Side-chain changes in a minibinder designed against RecX

The target was the regulatory protein RecX from Serratia, possibly a single domain of it. Its binding site was a mostly helical surface where arginines and glutamines lay among exposed aliphatic and aromatic side chains.

Target sequence: MISYCYQHNWLDDRRFANSFIASRSRKGYGAQRIRSELMQKGVDKEIVQDALAECEIDWCEQAREIALRKFGDPLPVEWKEKAKVLRYLLYRGFFQEEIQSIYRDFAQ

Starting binder, 82 residues: GLSPEEKAEEDRRIIASYANQAVSMARSLIRENGKAGIFEFFSIVANILQEAALEYNIDQDIVEEYQEKSFDAGLEVIERNQ

All structures and outcomes here came from computer prediction, with nothing measured. The binder met RecX through its second and third helices and the loop between them. Each trial mutated the current lead, initially the starting design, and was compared with it. Residues belong to the binder unless identified as those of RecX or the target.

Trial 1 made E40P+F42M+N47R+Q67M. In helix 2, E40 had hydrogen-bonded to RecX Q96, F42 had rested on RecX L86 and R87, and N47 had no steady partner; Q67 in helix 3 had grazed RecX L90 and Y91. The ranking was essentially unchanged, and the lead was kept. Both methionines met RecX L90, and M67 also covered RecX Y91. Elsewhere, bonds formed to RecX Q40 and R33, while E68 lost its salt bridge to RecX R87. Gains and losses may have cancelled.

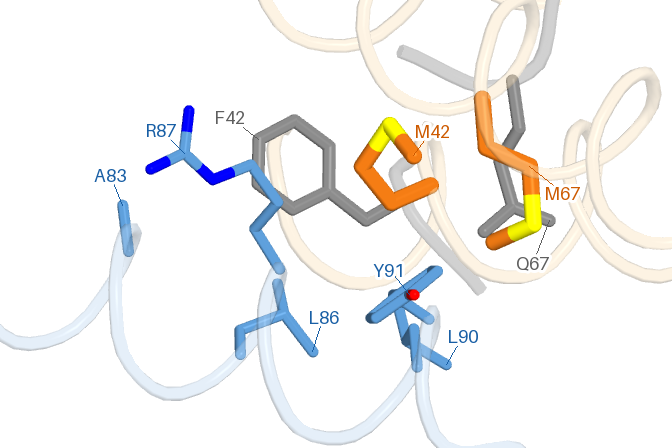
F42M and Q67M beside RecX A83, L86, R87, L90 and Y91, with old side chains gray, new ones orange and target residues blue. These views use one predicted model apiece and draw its polar contacts as dashes; the discussion ignores those that don't recur across predictions.

Trial 2 made F42H alone, changing the ring that lay against RecX L86 and R87. Predicted affinity decreased sharply. The variant could not be placed reliably on the target. Histidine is smaller and more polar than phenylalanine, and probably suited this nonpolar contact poorly.

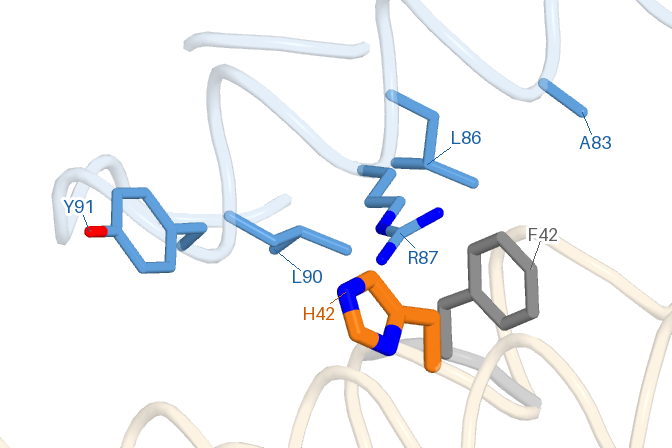
F42H with RecX A83, L86, R87, L90 and Y91.

Trial 3 combined K35Y+F39S+Q50R+I58A. Along helix 2, K35 had touched RecX W79, F39 had met RecX K82 and L86, and Q50 had contacted RecX Q32 and S36. The loop backbone at I58 had hydrogen-bonded to RecX Q40. This variant ranked far lower, with no dependable binding arrangement. Losing the ring at 39 or adding positive charge near the target's arginines could have contributed, but the effects were not separated.

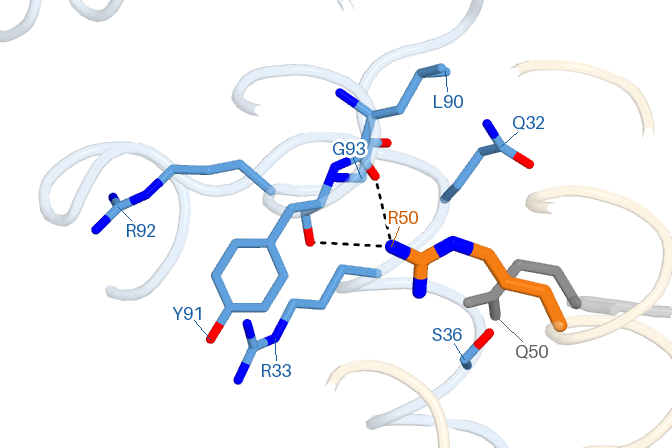
Q50R with RecX Q32, R33, S36, L90, Y91, R92 and G93.

Trial 4 introduced N57W+D59Q+E64A+Q82W. Loop residues N57 and D59 had brushed RecX Q40, and terminal Q82 had brushed RecX W79. E64 in helix 3 had paired with RecX R33 and leaned on RecX Y91. Predicted affinity held about level, so the lead stayed. W57 settled against RecX Q40, while A64 kept the tyrosine contact without the salt bridge. That bridge was perhaps dispensable, or its loss was offset.

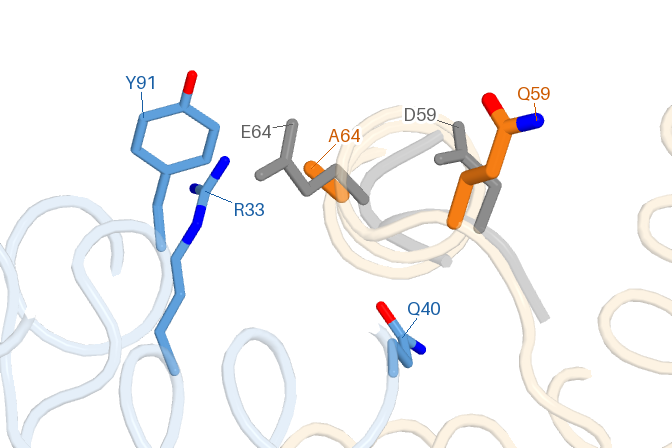
E64A and D59Q with RecX R33, Q40 and Y91.

Trial 5 tested E40M+E51P+Q67E+D72V. E40 had bonded to RecX Q96, Q67 had skimmed RecX L90 and Y91, and E51 and D72 had formed salt bridges with RecX R35 and R87, respectively. A large decrease in predicted affinity followed, and the complex became uncertain. Likely causes included the removal of charge pairs and a proline in the middle of helix 2, where it would break backbone hydrogen bonding.

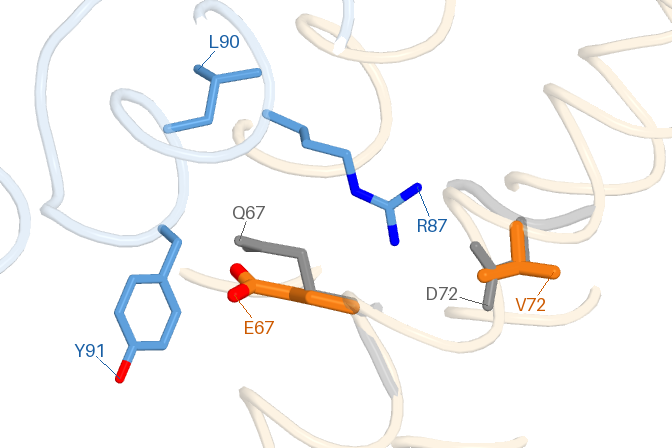
Q67E and D72V, overlaid on the earlier design's pose, with RecX R87, L90 and Y91.

Trial 6 made F71R in helix 3, where the ring had lain across RecX R87 and L90. The design ranked much lower and had no convincing placement. Arginine probably both sacrificed nonpolar packing and brought a like charge up to RecX R87.

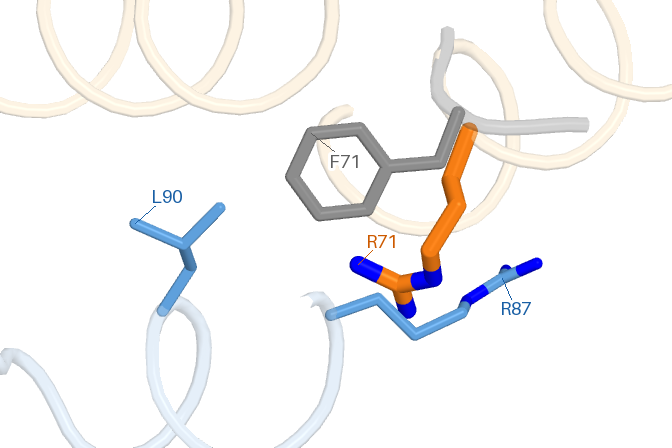
F71R, overlaid on the earlier design's pose, with RecX R87 and L90.

Trial 7 made I38A, shortening a helix 2 residue in only faint contact with RecX L86. Predicted affinity decreased, and the binder's position was unresolved. So light a contact did not explain the loss; isoleucine may have supported neighboring binder side chains.

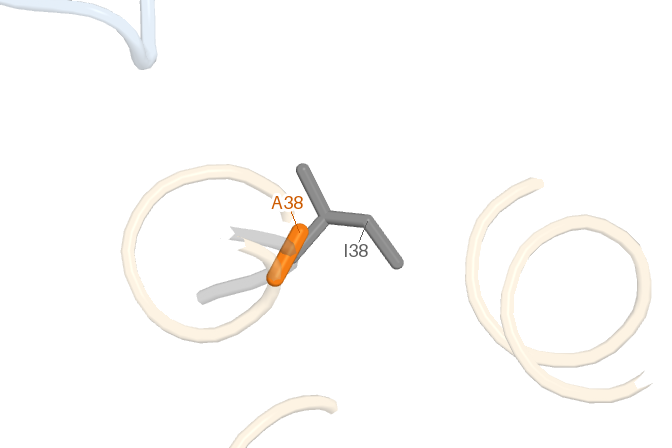
I38A, with no target residue near enough to be drawn.

Trial 8 made I58Y at the loop residue whose backbone bonded to RecX Q40. It ranked far below the current lead, without a trustworthy model of the complex. Since the bond used the main chain, isoleucine may have served to shape the loop, a role that alanine in trial 3 might also have failed to fill.

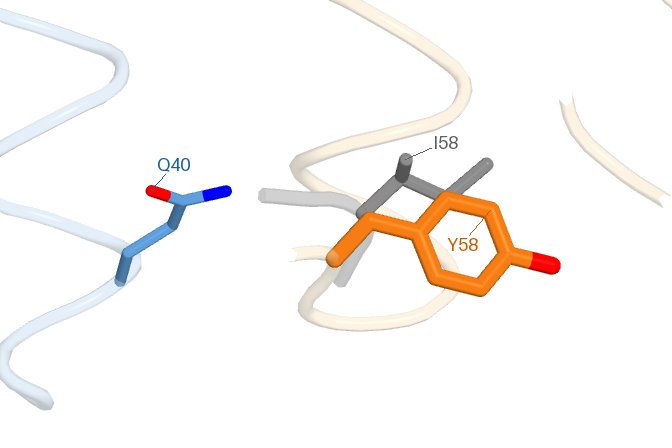
I58Y with RecX Q40.

Trial 9 took E40P by itself, removing the glutamate that bonded to RecX Q96. Predicted affinity increased, and the variant became the current lead. P40 had no consistent target contact, but I38 now reached RecX W79. Proline is often accommodated near the start of a helix and may have adjusted this end of helix 2. The accompanying mutations had apparently masked its benefit in trial 1.

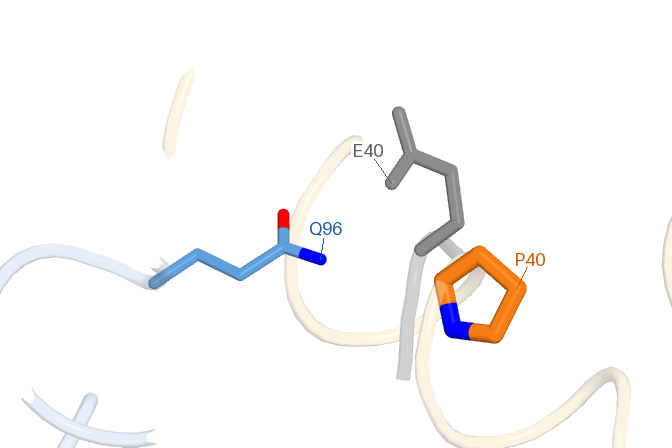
E40P with RecX Q96.

Trial 10 added A46S at a helix 2 alanine that sat against RecX L90. The design ranked higher, and the mutation was carried forward. Serine kept the same contact and showed no new hydrogen bond to the target, leaving the gain unexplained.

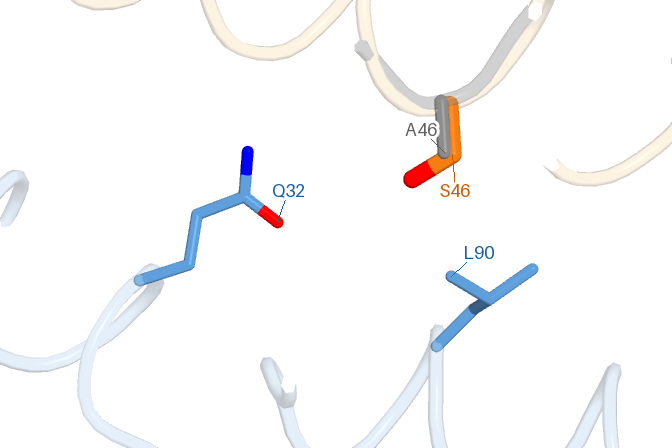
A46S with RecX Q32 and L90.

Trial 11 paired F42M+L75V. In the current lead, F42 touched RecX A83, L86 and R87, while L75 in helix 3 just reached RecX R87. Predicted affinity decreased steeply. M42 moved to RecX L90, V75 had no stable partner, and the binder shifted, taking F39 from RecX W79, K82 and A83 to RecX Q96. Trimming both side chains may have unseated the binder, though neither could be blamed alone.

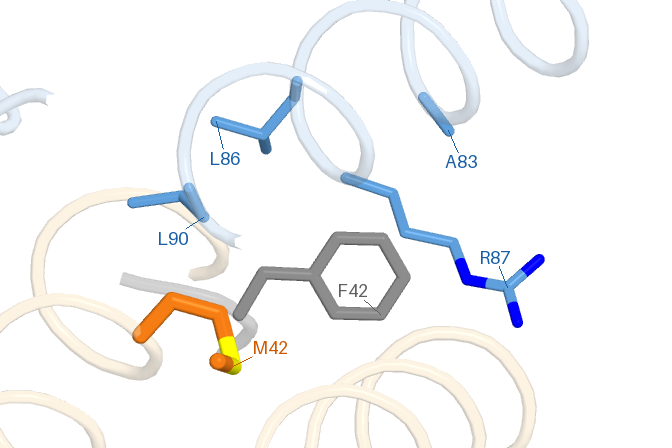
F42M with RecX A83, L86, R87 and L90.

Trial 12 made F39W+Q50N+E64V+I78T. F39 had nestled among RecX W79, K82, A83 and L86, and Q50 had met RecX Q32. E64 had engaged RecX R33 and Y91, and I78 in helix 3 had touched RecX W79. The combination ranked far lower, and no reliable complex emerged. Tryptophan may have been too bulky at 39, or threonine too polar at 78.

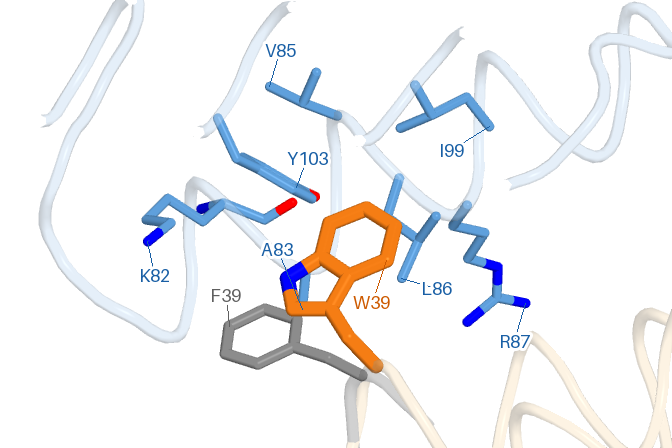
F39W, overlaid on the earlier design's pose, with RecX K82, A83, V85, L86, R87, I99 and Y103.

Trial 13 made F39L+Q50F+Q60L+E68D. F39 and Q50 had the contacts just described; in helix 3, Q60 had touched RecX S36, and E68 had held RecX R87 through a salt bridge and a backbone hydrogen bond. This variant ranked higher and took over as the current lead.

L39 now lay against RecX L86, Q96, I99 and Q100. F50 covered RecX Q32 and R33, and L60 spanned RecX R33, S36, E37 and Q40. The shorter D68 kept its bonds to the arginine and added a hydrogen bond to RecX Y91. N47 bonded to RecX Q32 and Q67 to the backbone of RecX L90, a leucine now contacted by F42 rather than S46. Long polar side chains have carbon stems that can support nonpolar packing, which plausibly favored F50 and L60, but the credit belonged to the whole set.

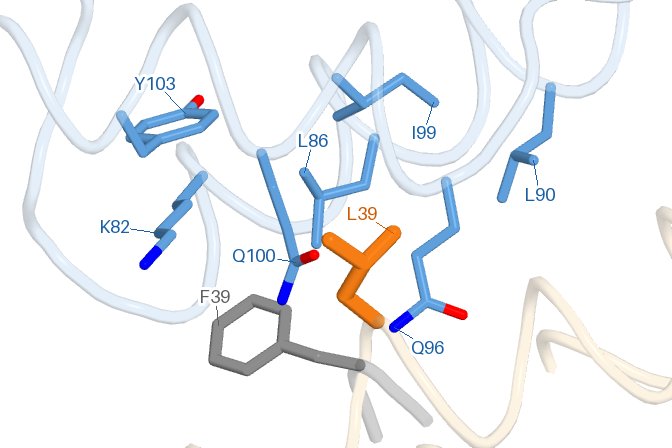
F39L with RecX K82, L86, L90, Q96, I99, Q100 and Y103.

Trial 14 combined F42M+L54V in helix 2. F42 had contacted RecX L86, R87 and L90, and L54 had rested on RecX S36 and M39. An increase in predicted affinity made this the current lead. V54 kept the same partners, M42 retained only RecX L90, and F71 gained RecX A83 and L86 while leaving RecX Y91. D61 formed a salt bridge with RecX R33 as E51 lost its own with RecX R35. Flexible methionine may have made room for F71, although trials 1 and 11 suggested that its value depended on the surrounding residues.

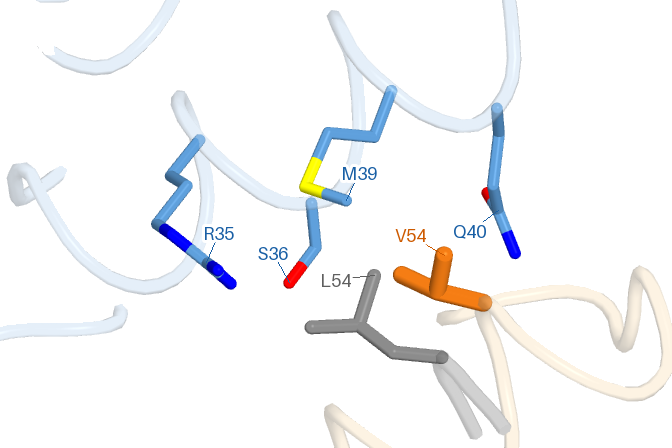
L54V with RecX R35, S36, M39 and Q40.

Trial 15 made K35P early in helix 2, where lysine had lain against RecX W79. The variant ranked lower. P35 still touched the tryptophan, and E51 regained its salt bridge, so the contacts offered no clear explanation. A long, positive lysine may have suited the aromatic face better.

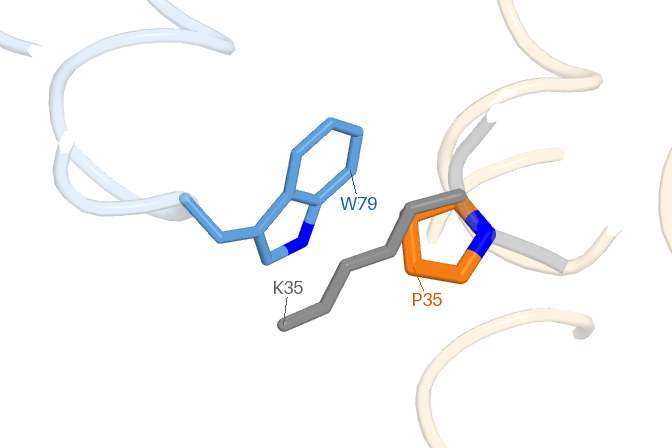
K35P with RecX W79.

Trial 16 made K35P+L75V, changing that same lysine and a leucine that lightly touched RecX W79 and R87. Predicted affinity decreased relative to the current lead. P35 stayed on RecX W79, V75 lacked steady contact, and F71 lost RecX L86 and L90. A new salt bridge from binder E79 to RecX K80 apparently did not compensate. Because K35P alone had also ranked lower, the cost of L75V remained uncertain.

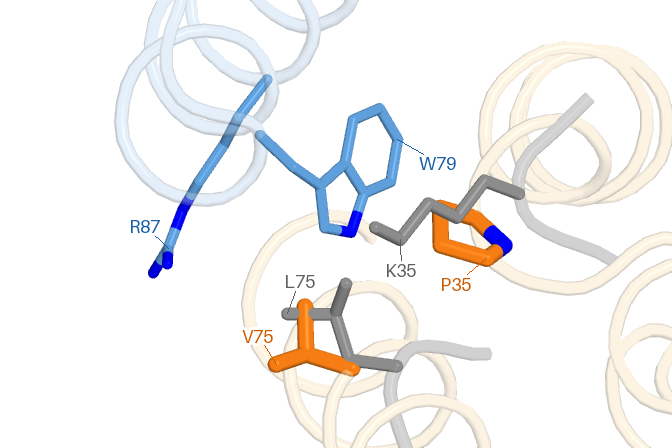
K35P and L75V with RecX W79 and R87.

The best design was that of trial 14, carrying F39L+E40P+F42M+A46S+Q50F+L54V+Q60L+E68D. It ranked far higher than the start, and its interface was predicted with confidence.

Final binder: GLSPEEKAEEDRRIIASYANQAVSMARSLIRENGKAGILPFMSIVSNILFEAAVEYNIDLDIVEEYQDKSFDAGLEVIERNQ

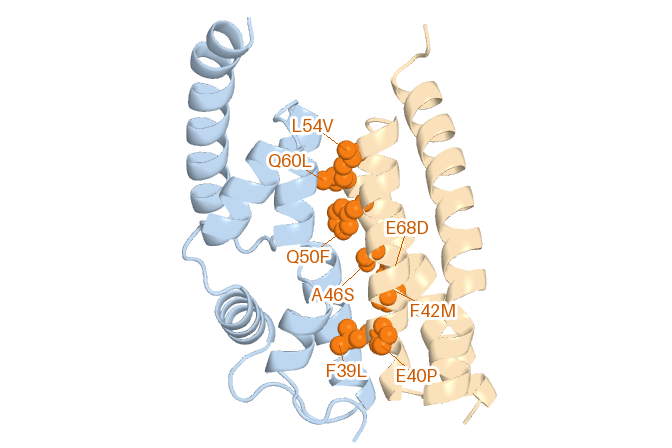
The final complex, with RecX pale blue, the binder pale orange and side chains that differ from the start as orange spheres.

The predictions favored a nonpolar center, with F71 over RecX A83, L86, R87 and L90, and phenylalanine or, in the final context, methionine at 42. Beside it, acidic D68 and D72 paired with RecX R87, and D61 with RecX R33. Hydrophobic F50, V54 and L60 covered the target helix from Q32 to Q40, L39 reached RecX Q96, I99 and Q100, and K35, I38 and I78 gathered around RecX W79. Only proline at 40 and serine at 46 raised predicted affinity as single mutations; the other gains came in groups.

The predictions argued against histidine at 42, arginine at 71, tyrosine at 58, alanine at 38 and proline at 35. Serine or tryptophan at 39, proline at 51 and valine at 75 appeared only in lower-ranking combinations and were less certain liabilities. Overall, the models favored nonpolar side chains fitted closely to the RecX helices, with acidic ones placed to meet the neighboring arginines.